Nanobody variants against Dialister methylmalonyl-CoA mutase

Target, methylmalonyl-CoA mutase from Dialister (possibly a single domain): MNQEMERQKSVELTKKLADMEGRRPRLYMADMEEDHSKEERKLAATTFADGGWDVDVGSMEIPEDTARHAVENDVHFIYFSTDSPNRVHLTVELERALTLQGRDDILIALQQGEEKEKETLFRYGIAAVFPKDYPLEQASLTMLGLLMAQMEDESD

Starting nanobody, numbered sequentially rather than by an antibody scheme: EVQLVESGGGLVQPGGSLRLSCAASGRTFRLFNFGWFRQAPGQEREFVALISAAGVNTDYSDSAKGRFTISRDNAKNTVYLQMNSLKPEDTGVYFCAALRIGSASDEYWGQGTQVTVSS

Predicted starting complex, target first:
């Protein structure tokens, strides 16, 4: 699929979600500072913003703090990207923190999950696991599709 | 409140193929990760295959890799497990599981379908 077509579809879907909810879908991009340069983080954030997301960027050093930020700012999706060998543990702890605050409706995607890690992550309710180098435009469409399904389930 | 009904099990010779189906109802199908698990007599239930809610990710046990394929059809609210090159050690009851995204506590299980691989 053409990246421009994917971007246009993403803008279309974010617009539809905004019409339904009264605001653009909000994405919190979390990483560990050692993993990505400032330029890499900016490029990724720009790509999602060009796709229609309301993007906020932060770190994932303490999952409870990340969850508190996401809840306080009424985030729809957390996109966590890391090369850390602790990524499964950190991601699961983030899910637990959201659940403890009554906000398991805030979804989590993990960038750079390994094949062996997927069963554990999905059994803990992680919404998506993207392999290394997965196109950001496709990740956007995937996440937006899940938010659309979530909105449909809630309206019934 | 997801109901899962497995079908497609049966008796097959070693080297044969079967296609299992898991029909889901009750909740929005697209909000679930789905897995296939199996249990042989006297053994613990073991992971076989998983497909994510978005369909982007699949995962397989070492014993299933290269022989089994999980897929989902969102229009039919159905998950499939295509099993090829079946071996006697694949014998067991195969269970479909639905795992709601965002929650570790919302697991739903079907009743299982028997697969027997024997000469």
């Amino acid at each position: 699929m053409n990246q421009e077509m994917e971007r246009q579809k993403s803008v279309e879907l974010t617009k539809k979600l905004a019409d339904m909810e009264g605001r653009r879908p909000r994405l919190y991009m979390a990483d560990m500072e050692e993993d990505h340069s400032k330029e890499e983080r900016k490029l990724a954030a720009t790509t999602f913003a060009d796709g229609g997301w309301d993007v906020d960027v932060g770190s994932m050093e303490i999952p409870e703090d990340t969850a508190r930020h996401a809840v306080e700012n009424d985030v729809h999706f957390i996109y966590f990207s890391t090369d850390s060998p602790n990524r499964v543990h950190l991601t699961v702890e983030l899910e637990r923190a959201l659940t403890l605050q009554g906000r398991d409706d805030i979804l989590i995607a993990l960038q750079q999950g390994e094949e062996k890690e997927k069963e554990t992550l999905f059994r803990y309710g992680i919404a998506a696991v993207f392999p290394k180098d997965y196109p950001l435009e496709q990740a956007s469409l995937t996440m937006l599709g899940l938010l659309m399904a979530q909105m449909e389930d809630e309206s019934d | 409140e997801v109901q899962l009904v497995e079908s497609g099990g049966g008796l097959v010779q070693p080297g044969g193929s079967l296609r299992l189906s898991c029909a889901a109802s009750g909740r929005t199908f697209r909000l679930f990760n789905f897995g296939w698990f199996r249990q042989a007599p006297g053994q613990e239930r073991e992971f076989v295959a998983l497909i994510s809610a978005a369909g982007v990710n699949t995962d397989y046990s070492d014993s299933a890799k290269g022989r089994f394929t999980i897929s989902r059809d969102n229009a039919k609210n159905t998950v499939y497990l295509q099993m090829n090159s079946l071996k006697p050690e694949d014998t067991g009851v195969y269970f479909c599981a639905a795992l709601r995204i965002g929650s570790a506590s919302d697991e739903y299980w079907g009743q299982g379908t028997q697969v027997t691989v024997s000469s």

All structures and binding outcomes here are computer predictions, not measurements.

1. With tryptophan in place of Leu31, isoleucine for Ala53, lysine for Asp59 and tryptophan for Ala104, the predicted complex is far less stable than the reference, the best design so far (here the starting nanobody). In the reference, Leu31 in CDR1 rests against the target's helical Ala149, Gln150 and Asp153, and Ala104 in CDR3 against target Tyr124. All four new side chains are larger, so crowding is plausible, but the variant has no reliable pose to inspect.

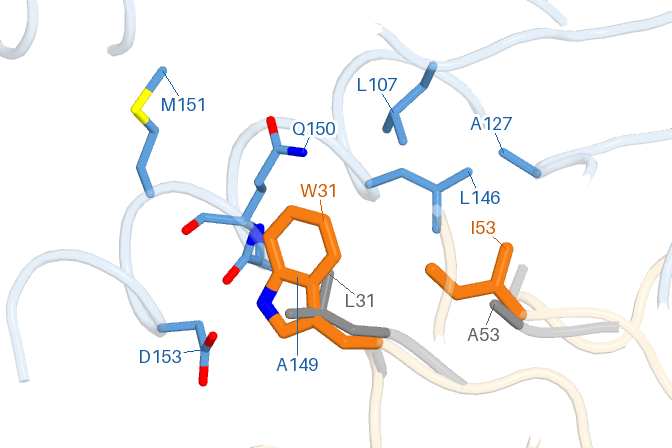
Trp31 and Ile53 overlaid on the reference pose near target Leu146, Ala149 and Gln150, with old side chains gray, new ones orange and target residues blue. The close-ups each come from a single predicted structure, whose polar contacts are dashed; the text follows the consensus of the predictions, so the two can differ.

2. Asparagine in place of Asp59, methionine for Arg100, alanine for Ile101 and lysine for Gly102 are predicted to reduce binding sharply. In the reference, Ile101 covers target Leu107 and Ala127, while Gly102 hydrogen-bonds backbone to backbone with target Gly125. Alanine offers less nonpolar surface, and lysine may not fit so close an approach. With no dependable pose, the cause stays open.

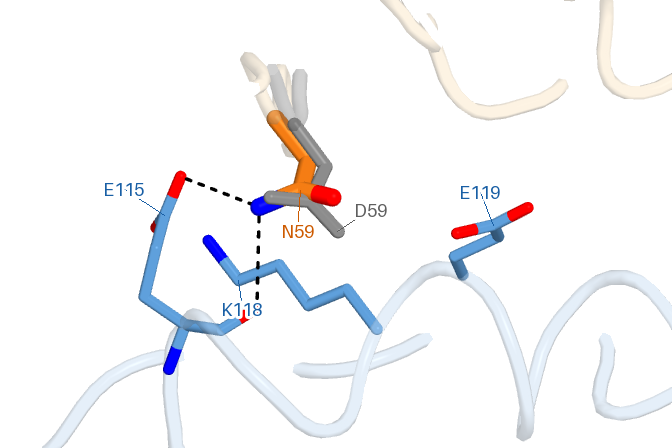
Asparagine in place of Asp59, beside target Glu115, Lys118 and Glu119.

3. The predicted affinity with arginine in place of Leu50, proline for Asn57, serine for Ile101 and threonine for Ser103 is badly compromised. In the reference's CDR2, Leu50 and Asn57 both lie against target Phe122, and Asn57 hydrogen-bonds to the backbone of target Val129. The variant cannot be placed with confidence, but a charge at 50 and a small polar residue at 101 probably suit their nonpolar partners poorly.

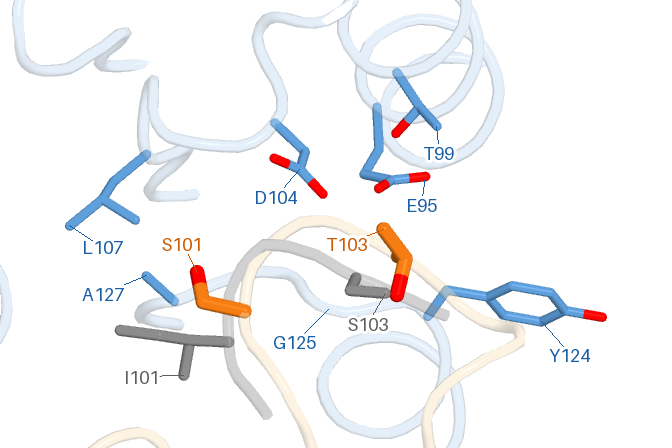
Serine for Ile101 and threonine for Ser103, near target Glu95, Leu107 and Ala127.

4. For the variant with aspartate in place of Thr28, tyrosine for Arg30 and tryptophan for both Asn57 and Glu107, the computed result is a large loss relative to the reference. Thr28 touches target Asp153, which could repel an aspartate, and tryptophan cannot keep Glu107's salt bridge with target Arg123. No trustworthy pose emerges, so these remain inferences.

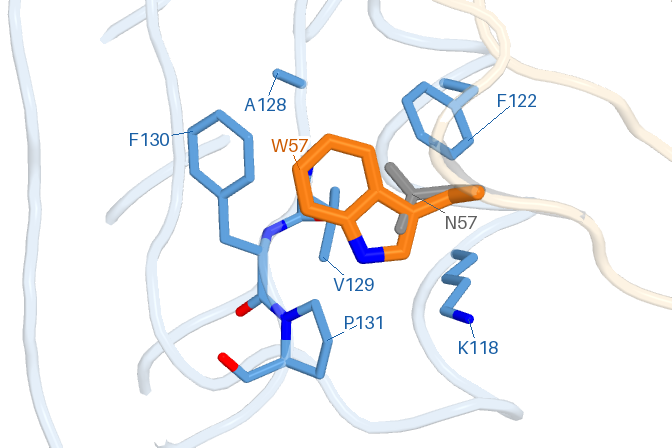
Tryptophan for Asn57, overlaid on the reference pose near target Lys118, Phe122 and Val129.

5. Glycine in place of Arg100 and proline for Ala104, both in CDR3, give weaker computed binding. Arg100 only grazes target Asp104 and Gly125, and glycine still brushes Gly125. Proline keeps alanine's contact with target Tyr124 and adds Glu95. These contacts do not explain the loss, and the starting nanobody remains the reference.

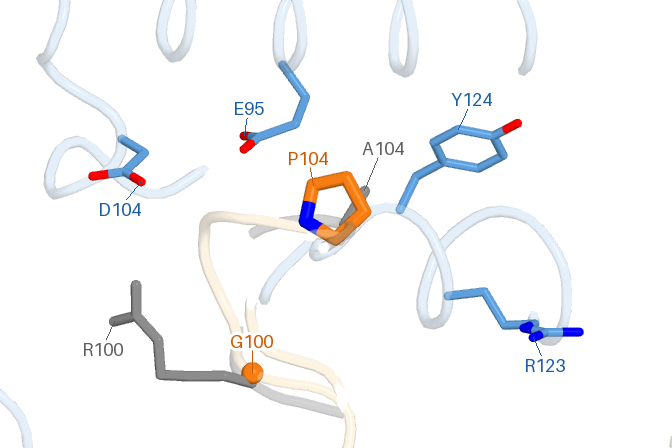
Proline for Ala104 and glycine for Arg100, with target Glu95, Asp104, Arg123 and Tyr124.

6. With glutamine in place of Asn57, phenylalanine for Leu99, lysine for Ser103 and aspartate for Ser105, the modelled complex is more stable. Gln57 keeps the contact with target Phe122 and the bond to Val129 but leaves Lys118, and Phe99 lies on target Arg123 as leucine did. Where serine made only glancing contacts, Lys103 meets target Asp104 and bonds through its backbone to Glu95. Asp105 forms a salt bridge with target Arg96, where serine had no steady partner. These added CDR3 contacts may outweigh Val56 slipping off target Thr142, though no substitution is isolated. All four enter the reference.

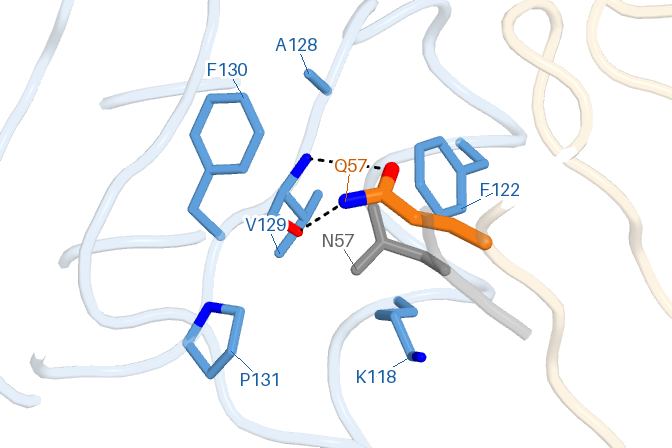
Glutamine for Asn57, near target Lys118, Phe122 and Val129.

7. Phenylalanine in place of Leu50 is predicted to reduce binding. Leucine contacts target Phe122, while the ring also reaches Glu119 and Arg123 on the same helix. Wider contact brings no gain, perhaps because the rigid ring fits less well between these charged neighbours. Leu50 stays.

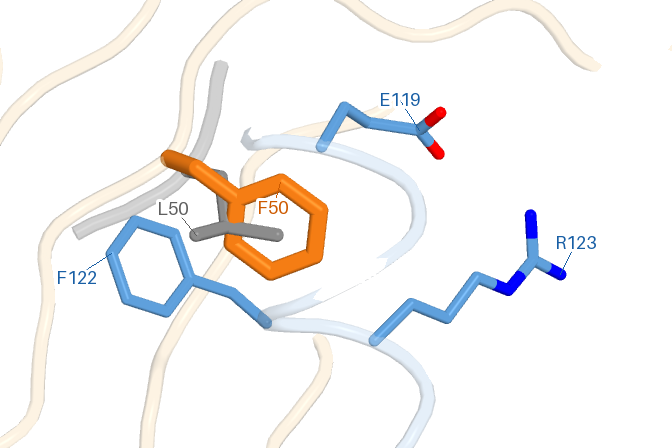
Phenylalanine for Leu50, against target Glu119, Phe122 and Arg123.

8. The predicted affinity with glycine in place of both Thr28 and Arg100 is improved. Thr28 touches and hydrogen-bonds to target Asp153, and Gly28 makes a bond to it through the backbone instead. Position 100 again gives up a marginal contact with target Asp104. Neither side chain seems necessary, but the contacts do not show why removing them helps. Both glycines are carried forward.

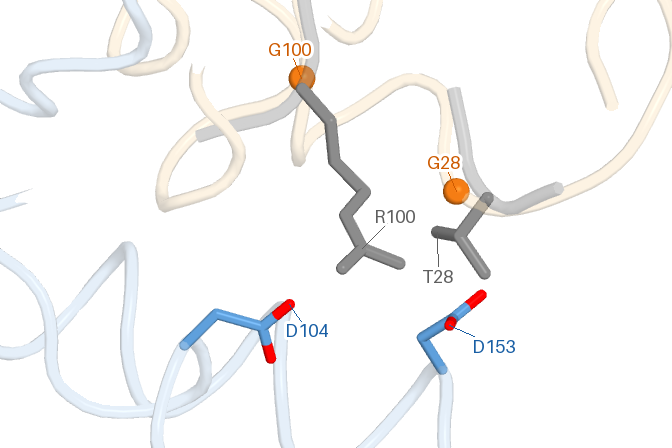
Glycine for Thr28 and Arg100, with target Asp153 and Asp104.

9. For proline in place of Ala104, now alone, the computed result is a gain over the reference. Alanine's backbone hydrogen bond to target Glu95 gives way to proline packing against Glu95 and Arg96. The ring may brace CDR3 beside the Asp105 salt bridge. That bridge was absent in variant 5, where the same proline accompanied a loss, so its value probably depends on the surrounding loop. Pro104 joins the reference.

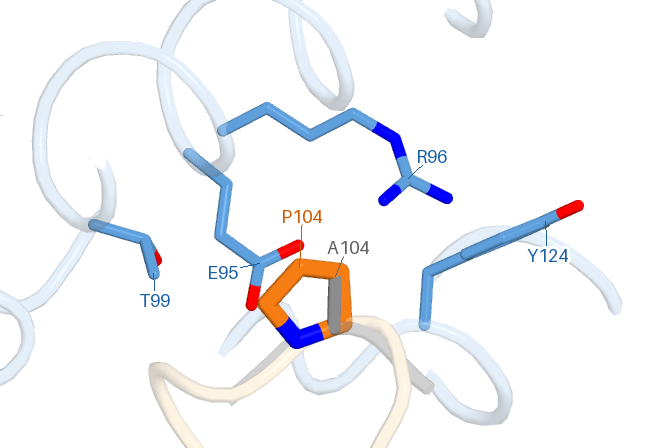
Proline for Ala104, beside target Glu95, Arg96, Thr99 and Tyr124.

10. Lysine in place of Arg30, phenylalanine for both Leu31 and Asn33, and methionine for Gly102 give far weaker computed binding. In the reference, Arg30 forms a salt bridge with target Glu152, and Asn33 hydrogen-bonds to the backbone of target Phe122 and Ile126. A phenyl ring cannot make Asn33's bonds, and added bulk at 31 and 102 may not fit. No reliable pose is available to check either idea.

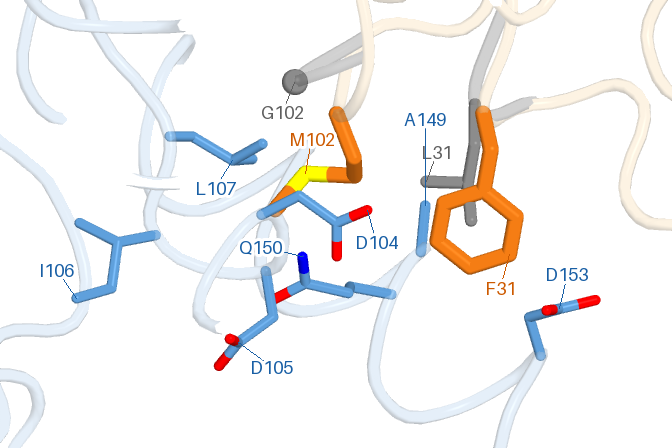
Methionine for Gly102 and phenylalanine for Leu31, overlaid on the reference pose near target Asp104, Leu107, Ala149 and Gln150.

11. With valine in place of Ala53 and leucine for Gln57, the predicted complex is much less stable, and its pose is uncertain. Ala53 just reaches target Leu146, while Gln57 lies against target Phe122 and Val129 and bonds to the latter's backbone. Leucine has no polar group for such a bond, a plausible cause, although branching at 53 could also be responsible.

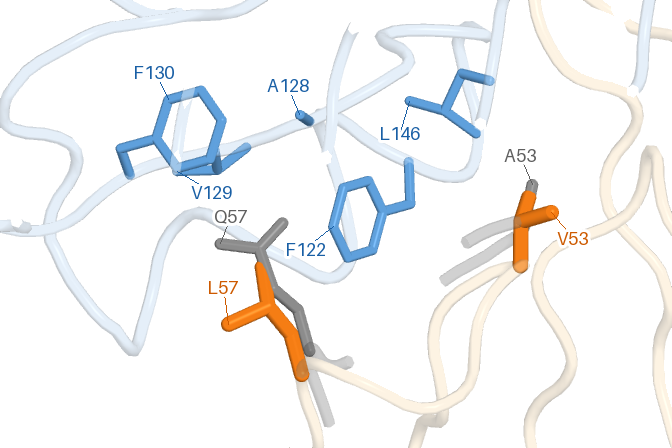
Leucine for Gln57 and valine for Ala53, near target Phe122, Val129 and Leu146.

12. Glutamate in place of Arg27 and tyrosine for Ile101 are predicted to reduce binding greatly. Glu27 puts a negative charge near target Asp153, which arginine only skimmed, and Gly28 loses its bond there. Tyr101 keeps the contacts with target Leu107 and Ala127 and adds packing and a hydrogen bond at Leu146, but Lys103 loses its hold on target Glu95 and Asp104. Repulsion and a displaced CDR3 may both contribute.

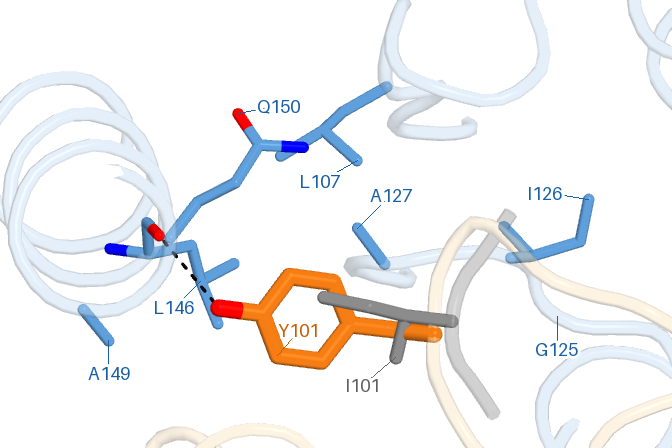
Tyrosine for Ile101, among target Leu107, Ala127 and Leu146.

13. The predicted affinity with tyrosine in place of Asp59 and glycine for Pro104 is compromised. Tyrosine removes a like-charge pairing with target Glu115 and spreads over Glu115, Lys116, Lys118 and Glu119, but lacks aspartate's bond to the Glu119 backbone. Gly104 trades proline's packing for a backbone bond to target Glu95. Lys103 gains a salt bridge with target Asp104 but loses its Glu95 bond, and Asp105 parts from target Arg96. A looser CDR3 is one possible explanation.

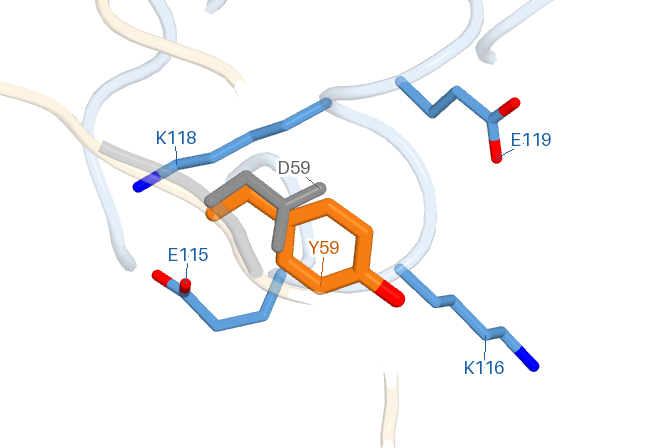
Tyrosine for Asp59, beside target Glu115, Lys116, Lys118 and Glu119.

14. For serine in place of Gly28, methionine for Phe34, asparagine for Gln57 and alanine for Pro104, the computed result is a large loss relative to the reference. Ser28 still bonds to target Asp153, Asn57 matches glutamine's contacts, and neither residue at 34 steadily touches the target. Ala104 swaps packing for a backbone bond to target Glu95, and the Asp105 salt bridge disappears. That may explain only part of the drop; Phe34 could also support the nanobody's own fold.

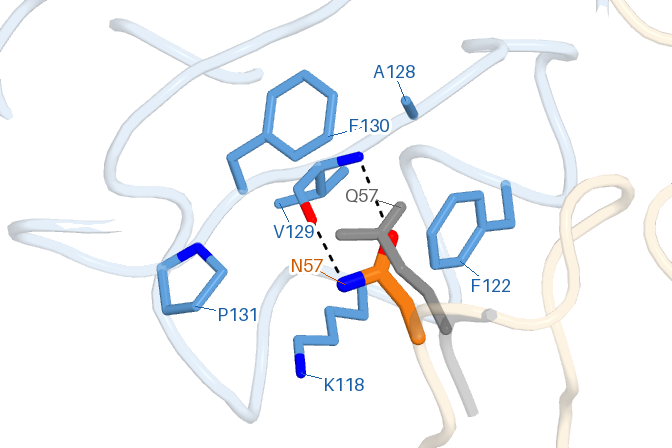
Asparagine for Gln57, near target Lys118, Phe122 and Val129.

15. Arginine in place of Leu31 and glutamine for Asp59 give much weaker computed binding. Arg31 keeps target Gln150 and Asp153 but loses Ala149, a natural partner for leucine. Gln59 preserves the bond to the target's Glu119 backbone without the like charge near Glu115. Pro104 gains target Tyr124 and Glu107 pairs with target Arg123, but Lys103 loses its Glu95 bond. These gains evidently fail to compensate, and neither substitution can be blamed alone.

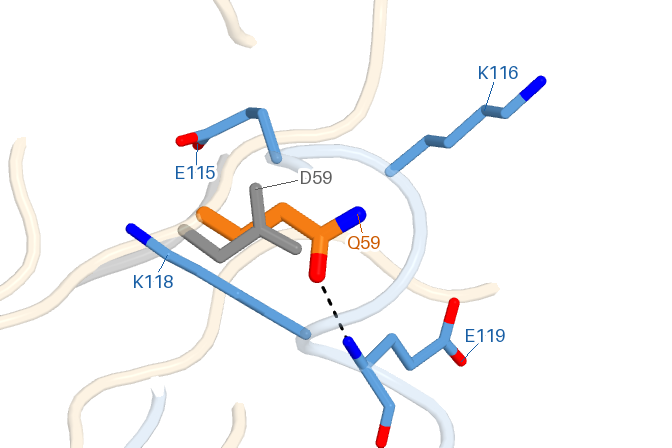
Glutamine for Asp59, beside target Glu115, Lys118 and Glu119.

16. With alanine in place of Val56 and glycine for Asp105, the modelled complex is far less stable. Ala56 gives up only a faint contact with target Thr142. Gly105 removes the salt bridge with target Arg96, while Pro104 also leaves Arg96 and Lys103 loses its bond to target Glu95. This suggests that Asp105 anchors its stretch of CDR3, although it is not tested alone.

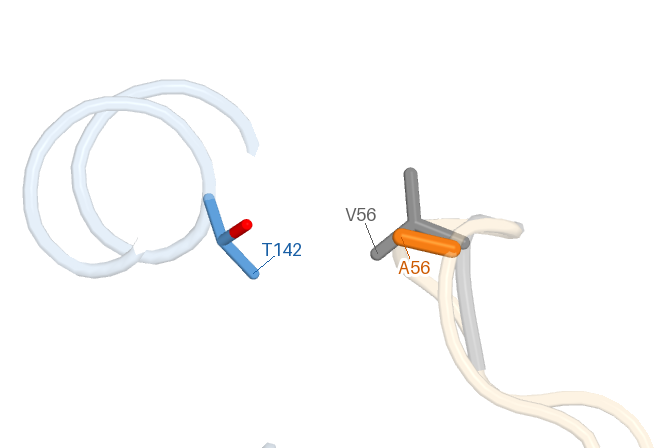
Alanine for Val56, near target Thr142.

The best design is variant 9, predicted to bind far better than the start, with a confidently modelled interface. It carries Gly28, Gln57, Phe99, Gly100, Lys103, Pro104 and Asp105.

Final nanobody: EVQLVESGGGLVQPGGSLRLSCAASGRGFRLFNFGWFRQAPGQEREFVALISAAGVQTDYSDSAKGRFTISRDNAKNTVYLQMNSLKPEDTGVYFCAAFGIGKPDDEYWGQGTQVTVSS

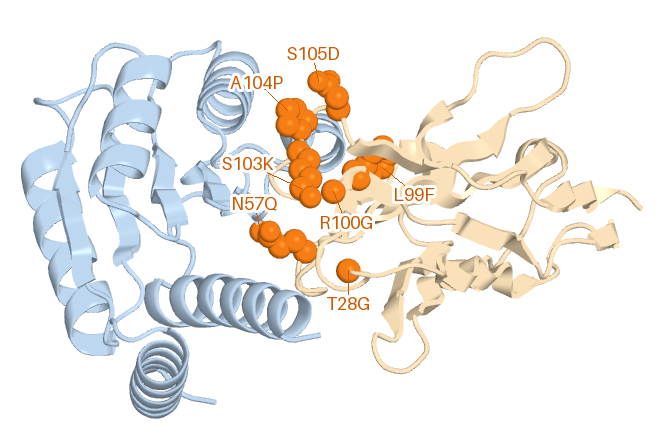
The whole final complex, with the target pale blue, the nanobody pale orange and side chains that differ from the start as orange spheres.

The predictions favor a binder that surrounds target Phe122 with a compact nonpolar residue at 50 and amides at 33 and 57 that can bond to the target's backbone. In CDR3, they favor phenylalanine at 99 on target Arg123, isoleucine at 101 over target Leu107 and Ala127, and glycine at 102 against target Gly125. Lys103, Pro104 and Asp105 then engage target Glu95, Arg96 and Asp104. In CDR1, leucine at 31 suits the helix around target Ala149, Arg30 pairs with target Glu152, and positions 28 (CDR1) and 100 (CDR3) can do without side chains.

The predictions disfavor extra bulk at 31, 50, 53, 101 and 102, acidic residues near target Asp153, and disturbing Pro104 or Asp105. No variant replacing Asp59 improves, despite its like charge near target Glu115. Most of these preferences rest on combined substitutions; only the gain from Pro104 and the loss from Phe50 are isolated.